User: The target is an IS200/IS605 family transposase from Bacteroidales.

Target sequence: MSYTNLLYHIIFRTKDSLKTINLVNAPLLYNYIFGICRNKSCKLYRIGGVTDHIHIFAGLPPTLCVSDFVKLIKTESNKFMKNHRTEFPKFGGWGTGYCALTYSSRDREMIINYIKQQPEHHLGLGYADELRELLEENDVSYNLDYFDKD

Starting minibinder sequence: QEEEEELEFLKDWLEFLQEMLEIVKKRKKKPSGSDDKEKKELENAIFMLQAWIEEQKAEIEEMERRLQ

Here is the predicted structure of the unmutated complex.
Amino acid sequence: MSYTNLLYHIIFRTKDSLKTINLVNAPLLYNYIFGICRNKSCKLYRIGGVTDHIHIFAGLPPTLCVSDFVKLIKTESNKFMKNHRTEFPKFGGWGTGYCALTYSSRDREMIINYIKQQPEHHLGLGYADELRELLEENDVSYNLDYFDKD
Amino acid sequence: QEEEEELEFLKDWLEFLQEMLEIVKKRKKKPSGSDDKEKKELENAIFMLQAWIEEQKAEIEEMERRLQ
Repeated sequence: MSYTNLLYHIIFRTKDSLKTINLVNAPLLYNYIFGICRNKSCKLYRIGGVTDHIHIFAGLPPTLCVSDFVKLIKTESNKFMKNHRTEFPKFGGWGTGYCALTYSSRDREMIINYIKQQPEHHLGLGYADELRELLEENDVSYNLDYFDKD
Repeated sequence: QEEEEELEFLKDWLEFLQEMLEIVKKRKKKPSGSDDKEKKELENAIFMLQAWIEEQKAEIEEMERRLQ
């Protein structure tokens, strides 16, 4: 019998970091993503974001690789928002790439609270600055020449 | 067992939807400018969130009946 608890903090941005996600209607997007997670046996612990990027904290089954999960979320949410132009009139697609960081169950509440607090503390903080901080905290190497490029 | 864990996640998601509803309600009480379009968007978002909350409550109640 195998036991897994595979917790991912996933972050990706809108195409070109354009501010195209309508925050009033973002809960519609979040509930749609919740449905995708249920259909794939993923446990969605928290989702949030701002106009130019999204944070997902989820537990994945061992049979679903993170790249396939992100591809699914991007593909289906892109269709959803483009089919709901009244609610998401400016959305033009997601950027290429993503950040995915793993955490232990001991960190779960910290990451949930981090995502919960994004709307209150995002004045002036851009995607690139937030991503750099997360990468450094998790010992992920990055090249400044390619940083925040799609 | 699996249904009990799923029930807990559904209850957590209900709480999330309720948090989102409160955020949108607060924004409605403090409209930025007098944009009638934004006011309609906020009213629509509240209506949709309230509908989803009721659907989620119904699902939770059905699952609770099955688990006794």

All structures and binding outcomes here are computer predictions, not measurements.

The first candidate changes the binder's Phe16 to Leu. In the first helix, Phe16 rests against the target's Tyr30, Arg46 and Ile47. Is this variant predicted to be a poorer binder than the starting design, our reference?

Expert: Yes, a much poorer one, so Phe16 stays. The complex has no reliable predicted arrangement, which leaves the contacts of Leu16 unknown. Leucine is hydrophobic too, but it probably cannot replace a broad, flat ring spanning those target side chains.

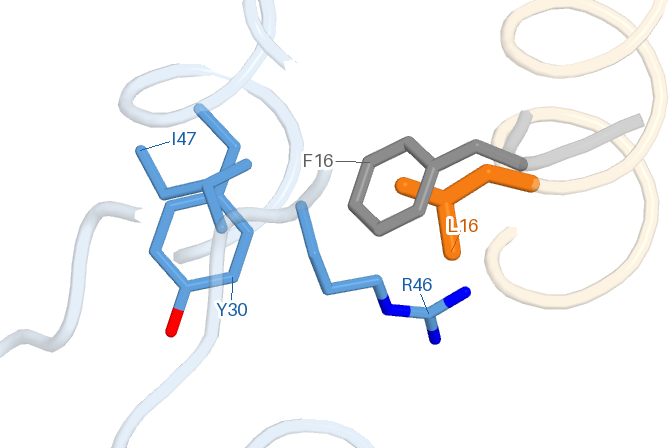
Phe16 to Leu beside the target's Tyr30, Arg46 and Ile47, with the old side chain in gray, the new one in orange and target residues in blue. Throughout, dashed lines are the polar contacts of just the one model drawn; some don't hold up in repeat predictions, and the text doesn't count them.

User: In the binder's second helix, Leu49 just grazes the target's Pro27. Is predicted binding gained or reduced with Leu49 to Gln?

Expert: Neither; it is about the same, and Leu49 is kept. Gln49 lies against Pro27, which suggests that a polar side chain with enough reach can serve here too.

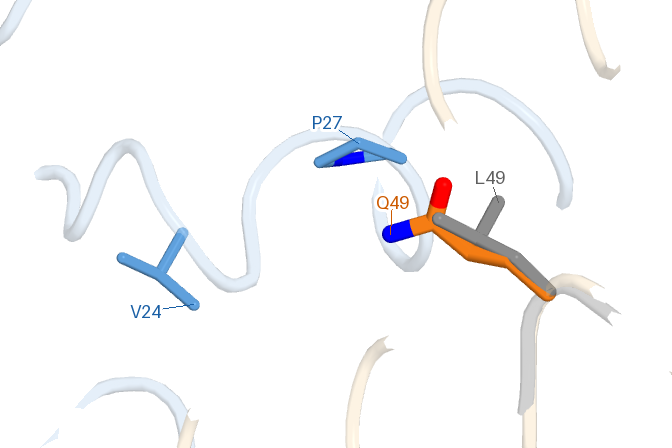
Leu49 to Gln, with the target's Val24 and Pro27.

User: Phe9, in the binder's first helix, leans on the target's Lys43 and Tyr45. Which way does the modelled affinity move with Phe9 to Gln?

Expert: Sharply upward, and this candidate becomes the reference. Gln9 still touches Lys43 but no longer Tyr45. Losing a contact does not itself explain a gain; perhaps the rigid ring fits awkwardly against this strand of the target, and a slimmer side chain lets the helix settle.

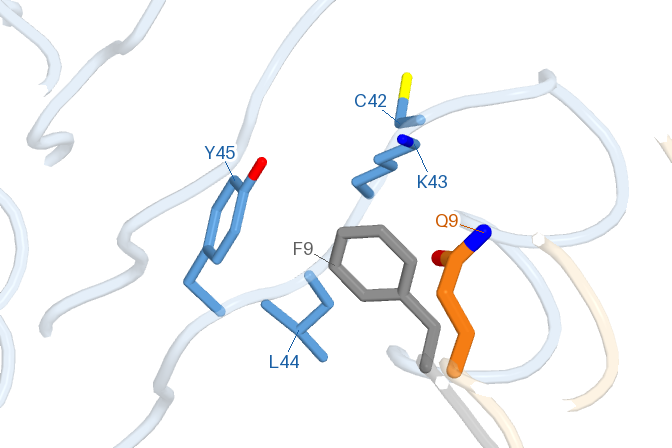
Phe9 to Gln, with the target's Cys42, Lys43, Leu44 and Tyr45.

User: The binder's Trp52, in the second helix, covers the target's Pro27, Leu28 and Asn31. Is the Trp52 to Phe variant expected to bind more weakly than the reference?

Expert: No, it is predicted to bind better, so the reference now carries both Gln9 and Phe52. The smaller ring keeps Leu28 and Asn31 and gives up Pro27, which the binder's Leu49 now meets properly. Tryptophan may simply be too bulky for the helices to sit comfortably together.

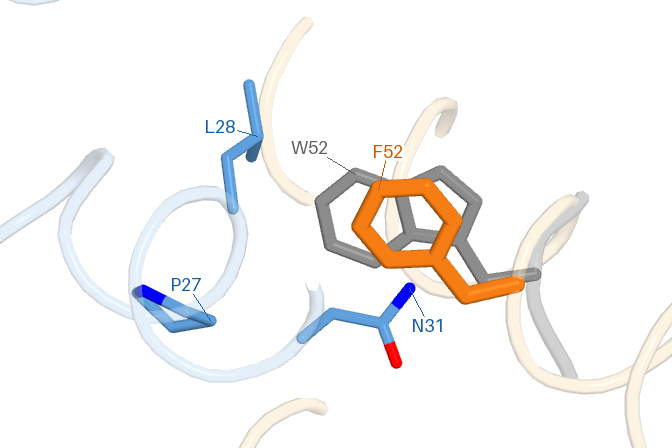
Trp52 to Phe, with the target's Pro27, Leu28 and Asn31.

User: Met20, in the binder's first helix, also touches the target's Pro27. Does Met20 to Gln gain or lose binding in the prediction?

Expert: Neither, so the reference keeps Met20. Gln20 makes the same contact with Pro27. Both side chains are long and flexible, and that shape may matter more here than polarity.

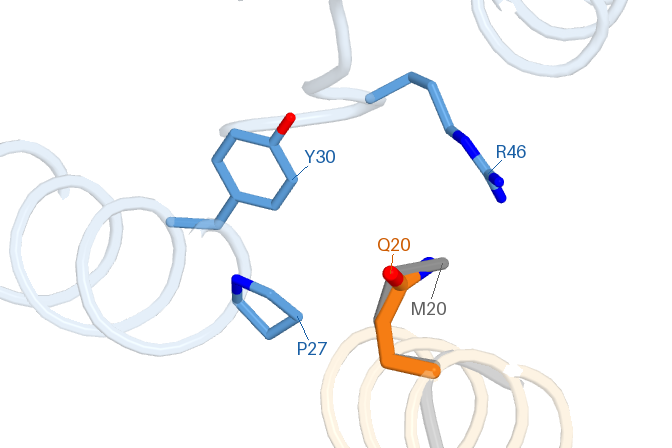
Met20 to Gln, with the target's Pro27, Tyr30 and Arg46.

User: Lys26, late in the binder's first helix, has no lasting contact with the target. Where does predicted affinity go with Lys26 to Glu?

Expert: It stays about where it is, and the mutation is not adopted. Glu26 is also clear of the target, which is presumably why reversing the charge matters so little.

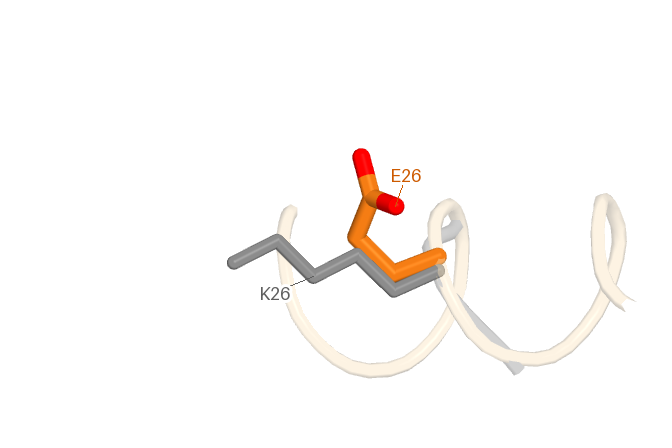
Lys26 to Glu, with no target residue near enough to be drawn.

User: Glu19, in the binder's first helix, forms a salt bridge with the target's Arg46. Does Glu19 to Asp make a poorer predicted binder?

Expert: Yes, a poorer one, and Glu19 remains. Asp19 has no consistent contact with the target. It carries the same charge but is one carbon shorter, which apparently leaves its carboxylate out of reach of Arg46.

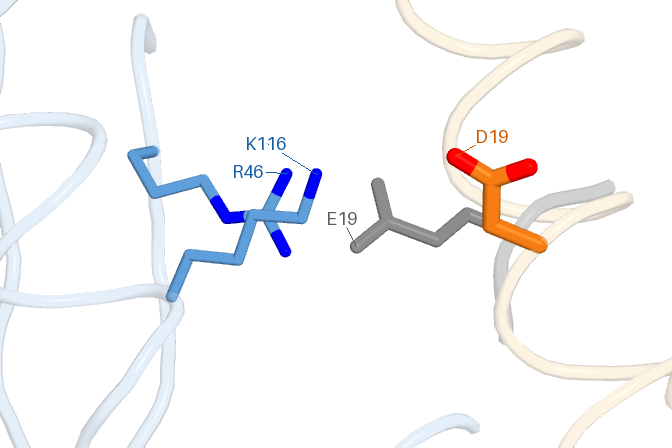
Glu19 to Asp, with the target's Arg46 and Lys116.

User: The binder's Leu17, in the same helix, sits against the target's Asn31. Is computed binding gained or reduced with Leu17 to Lys?

Expert: Greatly reduced, so Leu17 is retained. Lys17 makes a hydrogen bond to Asn31, but the binder's Trp13 loses its own hydrogen bond and packing with that residue, along with its contact with the target's Tyr30. The lysine seems to compete for Asn31 and unseat the tryptophan, and its charge may be costly in such close quarters.

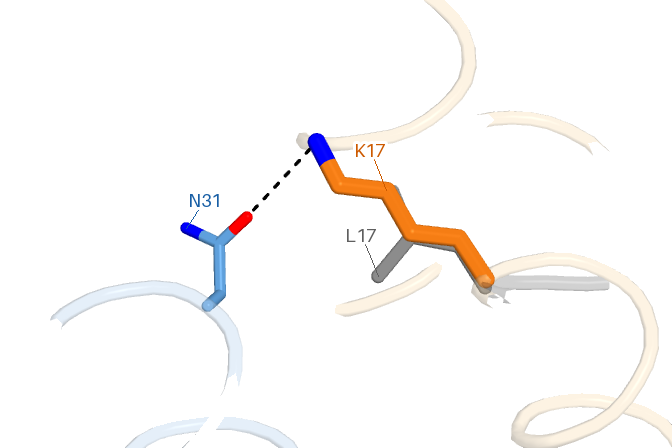
Leu17 to Lys, with the target's Asn31.

User: Glu38, in the binder's second helix, makes no regular contact with the target. In which direction does Glu38 to Tyr move the expected affinity?

Expert: In neither to speak of, and the reference is unchanged. Tyr38 does reach the target's Val24, on a loop. That contact is probably too peripheral to add much.

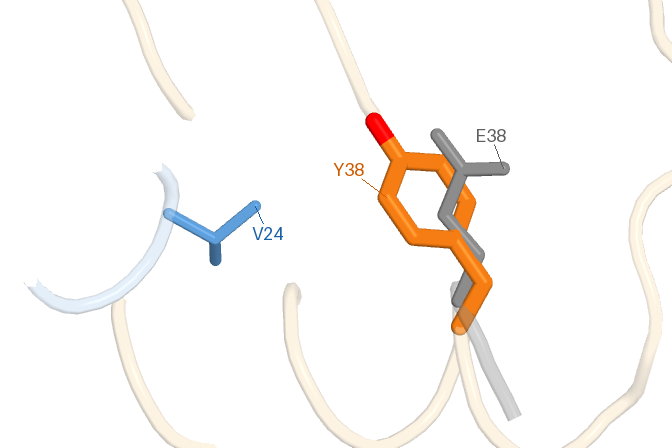
Glu38 to Tyr, with the target's Val24.

User: Further along that helix, the binder's Met48 rests on the target's Leu28. Is the Met48 to His variant predicted to bind less well than the reference?

Expert: No, about equally well, and Met48 stays. His48 also lies against Leu28, so this spot appears to accept a polar ring as readily as a flexible hydrophobic chain.

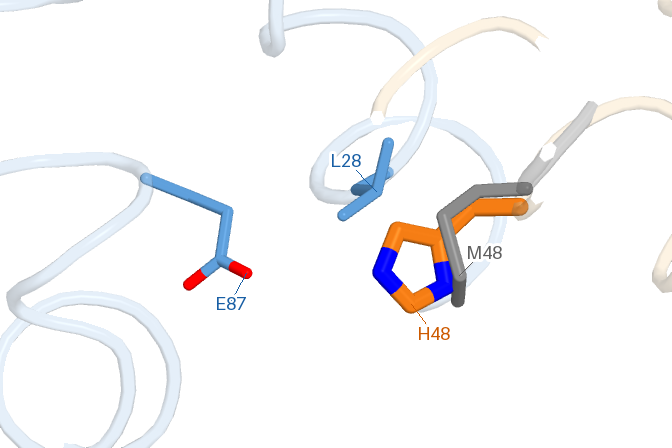
Met48 to His, with the target's Leu28 and Glu87.

User: The reference's Gln9 touches the target's Lys43. Is modelled binding gained or reduced with Gln9 to Leu?

Expert: Neither, so Gln9 is kept. Leu9 holds the Lys43 contact. Elsewhere, the binder's Glu5 gains a salt bridge to Lys43, while its Trp13 loses packing against the target's Asn31. Since leucine does as well as glutamine, the earlier gain probably comes from removing the phenylalanine ring rather than from adding a polar group.

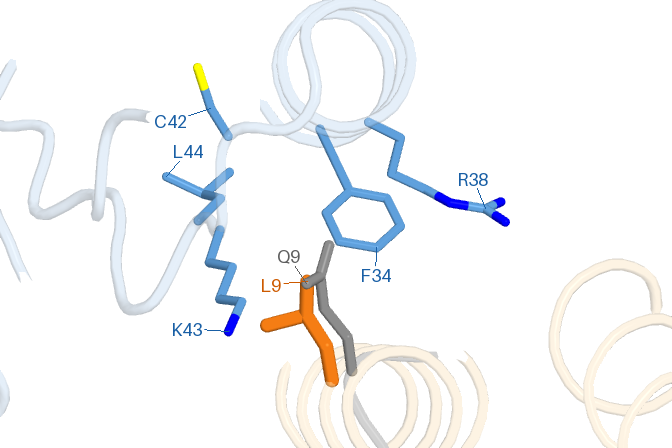
Gln9 to Leu, with the target's Phe34, Arg38, Cys42, Lys43 and Leu44.

User: In the present reference, the binder's Leu49 is seated against the target's Pro27. Which way does predicted affinity move with Leu49 to Ala?

Expert: Downward, and Leu49 remains. Ala49 no longer engages the target, and a new contact between the binder's Met20 and the target's Tyr30 does not make up for it. With glutamine tolerated earlier, the likely requirement is a side chain long enough to reach Pro27.

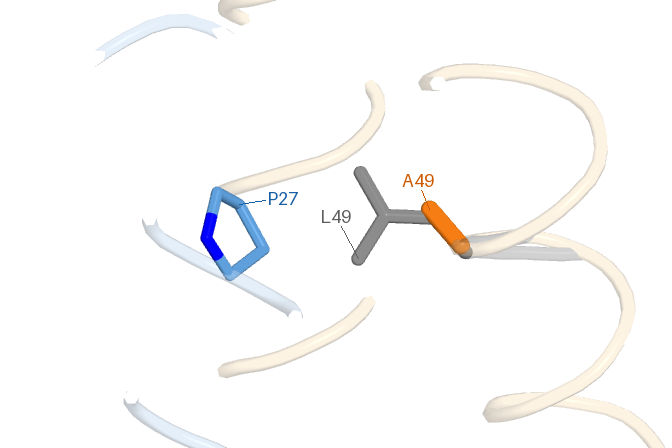
Leu49 to Ala, with the target's Pro27.

User: Back at the binder's Glu19, which pairs with the target's Arg46, is the Glu19 to Leu variant expected to be a poorer binder?

Expert: Yes, it is predicted to be weaker, so Glu19 stays again. Leu19 only brushes Arg46 and cannot form a salt bridge. Together with the aspartate result, this suggests that the position needs both the negative charge and the length of glutamate.

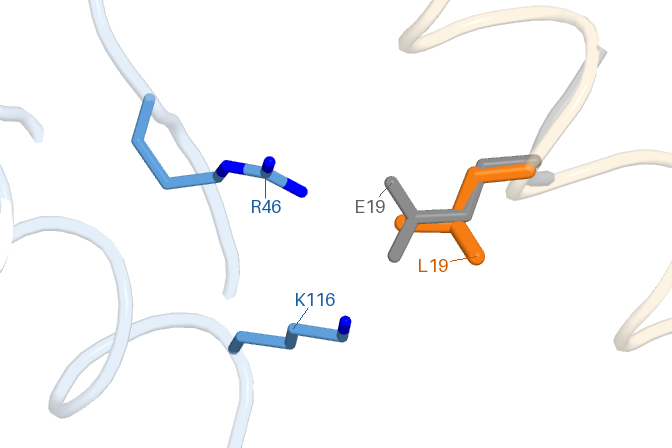
Glu19 to Leu, with the target's Arg46 and Lys116.

User: Trp13, in the binder's first helix, nestles among the target's Tyr30, Asn31, Phe34, Leu44 and Ile47, and donates a hydrogen bond to Asn31. Does Trp13 to Leu raise or lower predicted binding?

Expert: It lowers it greatly, and Trp13 is retained. Leu13 touches only Phe34, and the binder's Leu10 loses its own contact with that residue. Leucine has neither the indole's breadth nor its hydrogen bond donor, so it probably leaves this largely hydrophobic pocket underfilled.

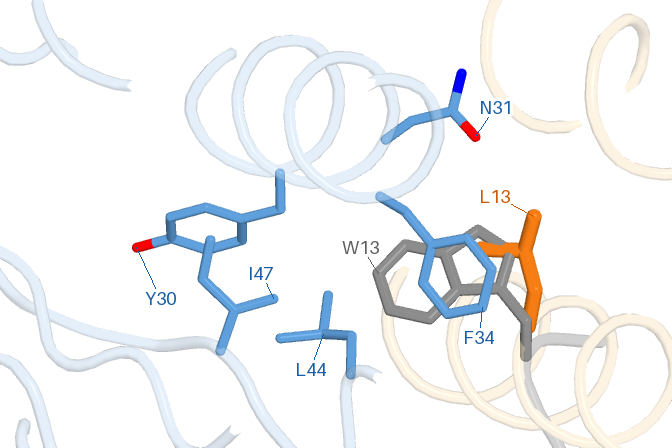
Trp13 to Leu, with the target's Tyr30, Asn31, Phe34, Leu44 and Ile47.

User: Returning to the binder's Met20, against the target's Pro27, where does the computed affinity go with Met20 to Val?

Expert: Down, so the reference keeps Met20. Val20 still touches Pro27, and the binder's Glu19 even adds a salt bridge to the target's Lys116, so the contacts do not explain the drop. Valine is short and branches next to the backbone, which may suit this helical position less well than methionine or glutamine.

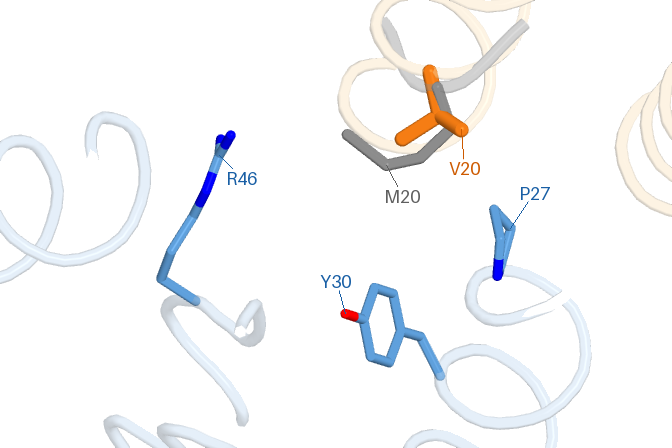
Met20 to Val, with the target's Pro27, Tyr30 and Arg46.

User: The reference's Phe52 lies over the target's Leu28 and Asn31. Is the Phe52 to Asp variant a poorer binder in the prediction?

Expert: No, a roughly equivalent one, and Phe52 stays. Asp52 loses Leu28 but remains against Asn31 and forms a hydrogen bond with it. The target's Glu87 also picks up a hydrogen bond from the binder's Asn44 and a contact with its Met48. These may offset the lost packing, and an aromatic ring appears to be optional here.

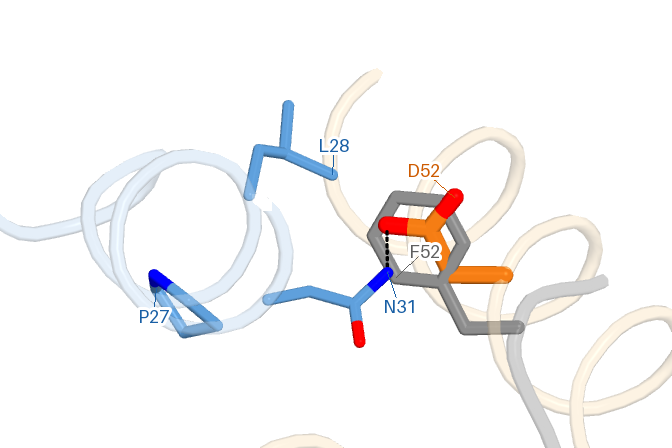
Phe52 to Asp, with the target's Pro27, Leu28 and Asn31.

User: Glu59, in the binder's second helix, makes a salt bridge with the target's Arg38. Is expected binding gained or reduced with Glu59 to Leu?

Expert: Neither; it is essentially unchanged, and Glu59 is kept. Leu59 only skims Arg38, so this salt bridge seems dispensable, unlike the one from Glu19. One possible reason is that the binder's Glu6 also pairs with Arg38.

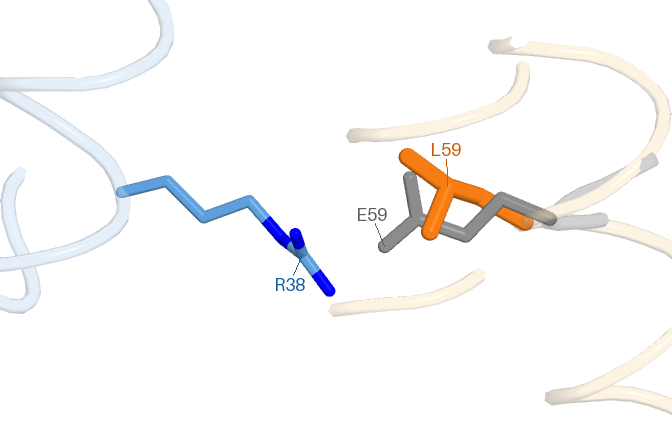
Glu59 to Leu, with the target's Arg38.

User: The binder's Leu42, in the second helix, contacts the target's Val24. Which direction does modelled affinity take with Leu42 to Ile?

Expert: It holds about level, so Leu42 stays. Ile42 keeps the Val24 contact, and the binder's Met20 gains one with the target's Tyr30. Either isomer seems to give this loop enough hydrophobic surface.

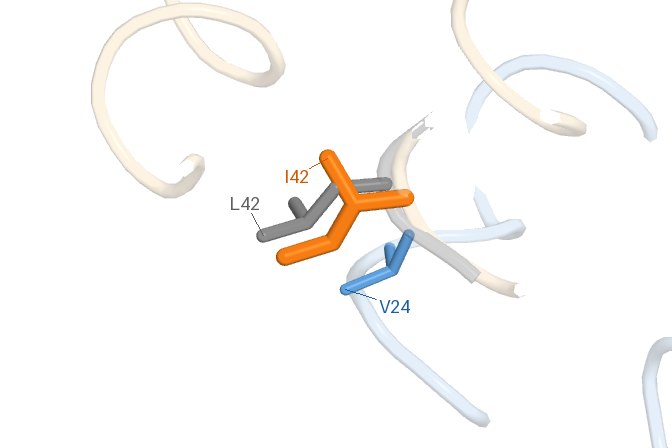
Leu42 to Ile, with the target's Val24.

User: Which design comes out best overall?

Expert: The one carrying Phe9 to Gln and Trp52 to Phe, which is predicted to bind far better than the starting design, with a confidently modelled interface.

Final sequence: QEEEEELEQLKDWLEFLQEMLEIVKKRKKKPSGSDDKEKKELENAIFMLQAFIEEQKAEIEEMERRLQ

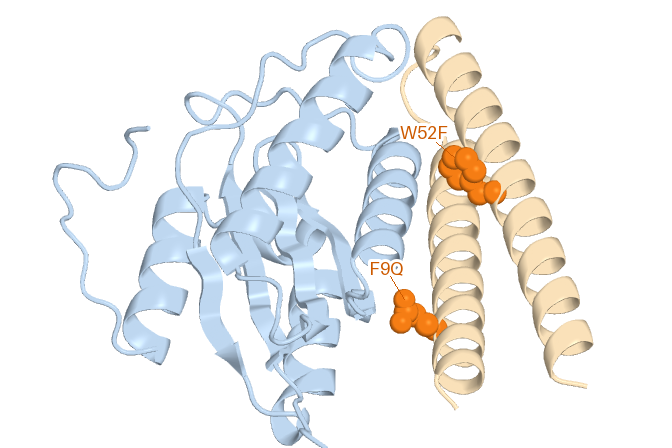
The whole final complex, with the target in pale blue, the binder in pale orange and the side chains that differ from the start as orange spheres.

User: What does this target want from a binder?

Expert: The predictions favor a first helix anchored by large aromatics: Trp13 in the pocket formed by the target's Tyr30, Asn31, Phe34, Leu44 and Ile47, and Phe16 across its Tyr30, Arg46 and Ile47. Leucine is a poor substitute for either. Beside them, the predictions favor Leu17 over a lysine that disturbs Trp13, and Glu19, with the charge and reach to pair with the target's Arg46.

Around the target's Pro27, side chain length appears to count for more than polarity. Methionine or glutamine suits binder position 20, and leucine or glutamine suits position 49, while valine at the former and alanine at the latter weaken predicted binding.

Large rings are not favored everywhere. Binder position 9 does better with glutamine or leucine than with phenylalanine, and position 52 with phenylalanine or aspartate than with tryptophan. Positions 26, 38, 42, 48 and 59 each tolerate the one substitution tried. The predictions therefore favor preserving the aromatic anchors and their neighbours while avoiding excess bulk at positions 9 and 52.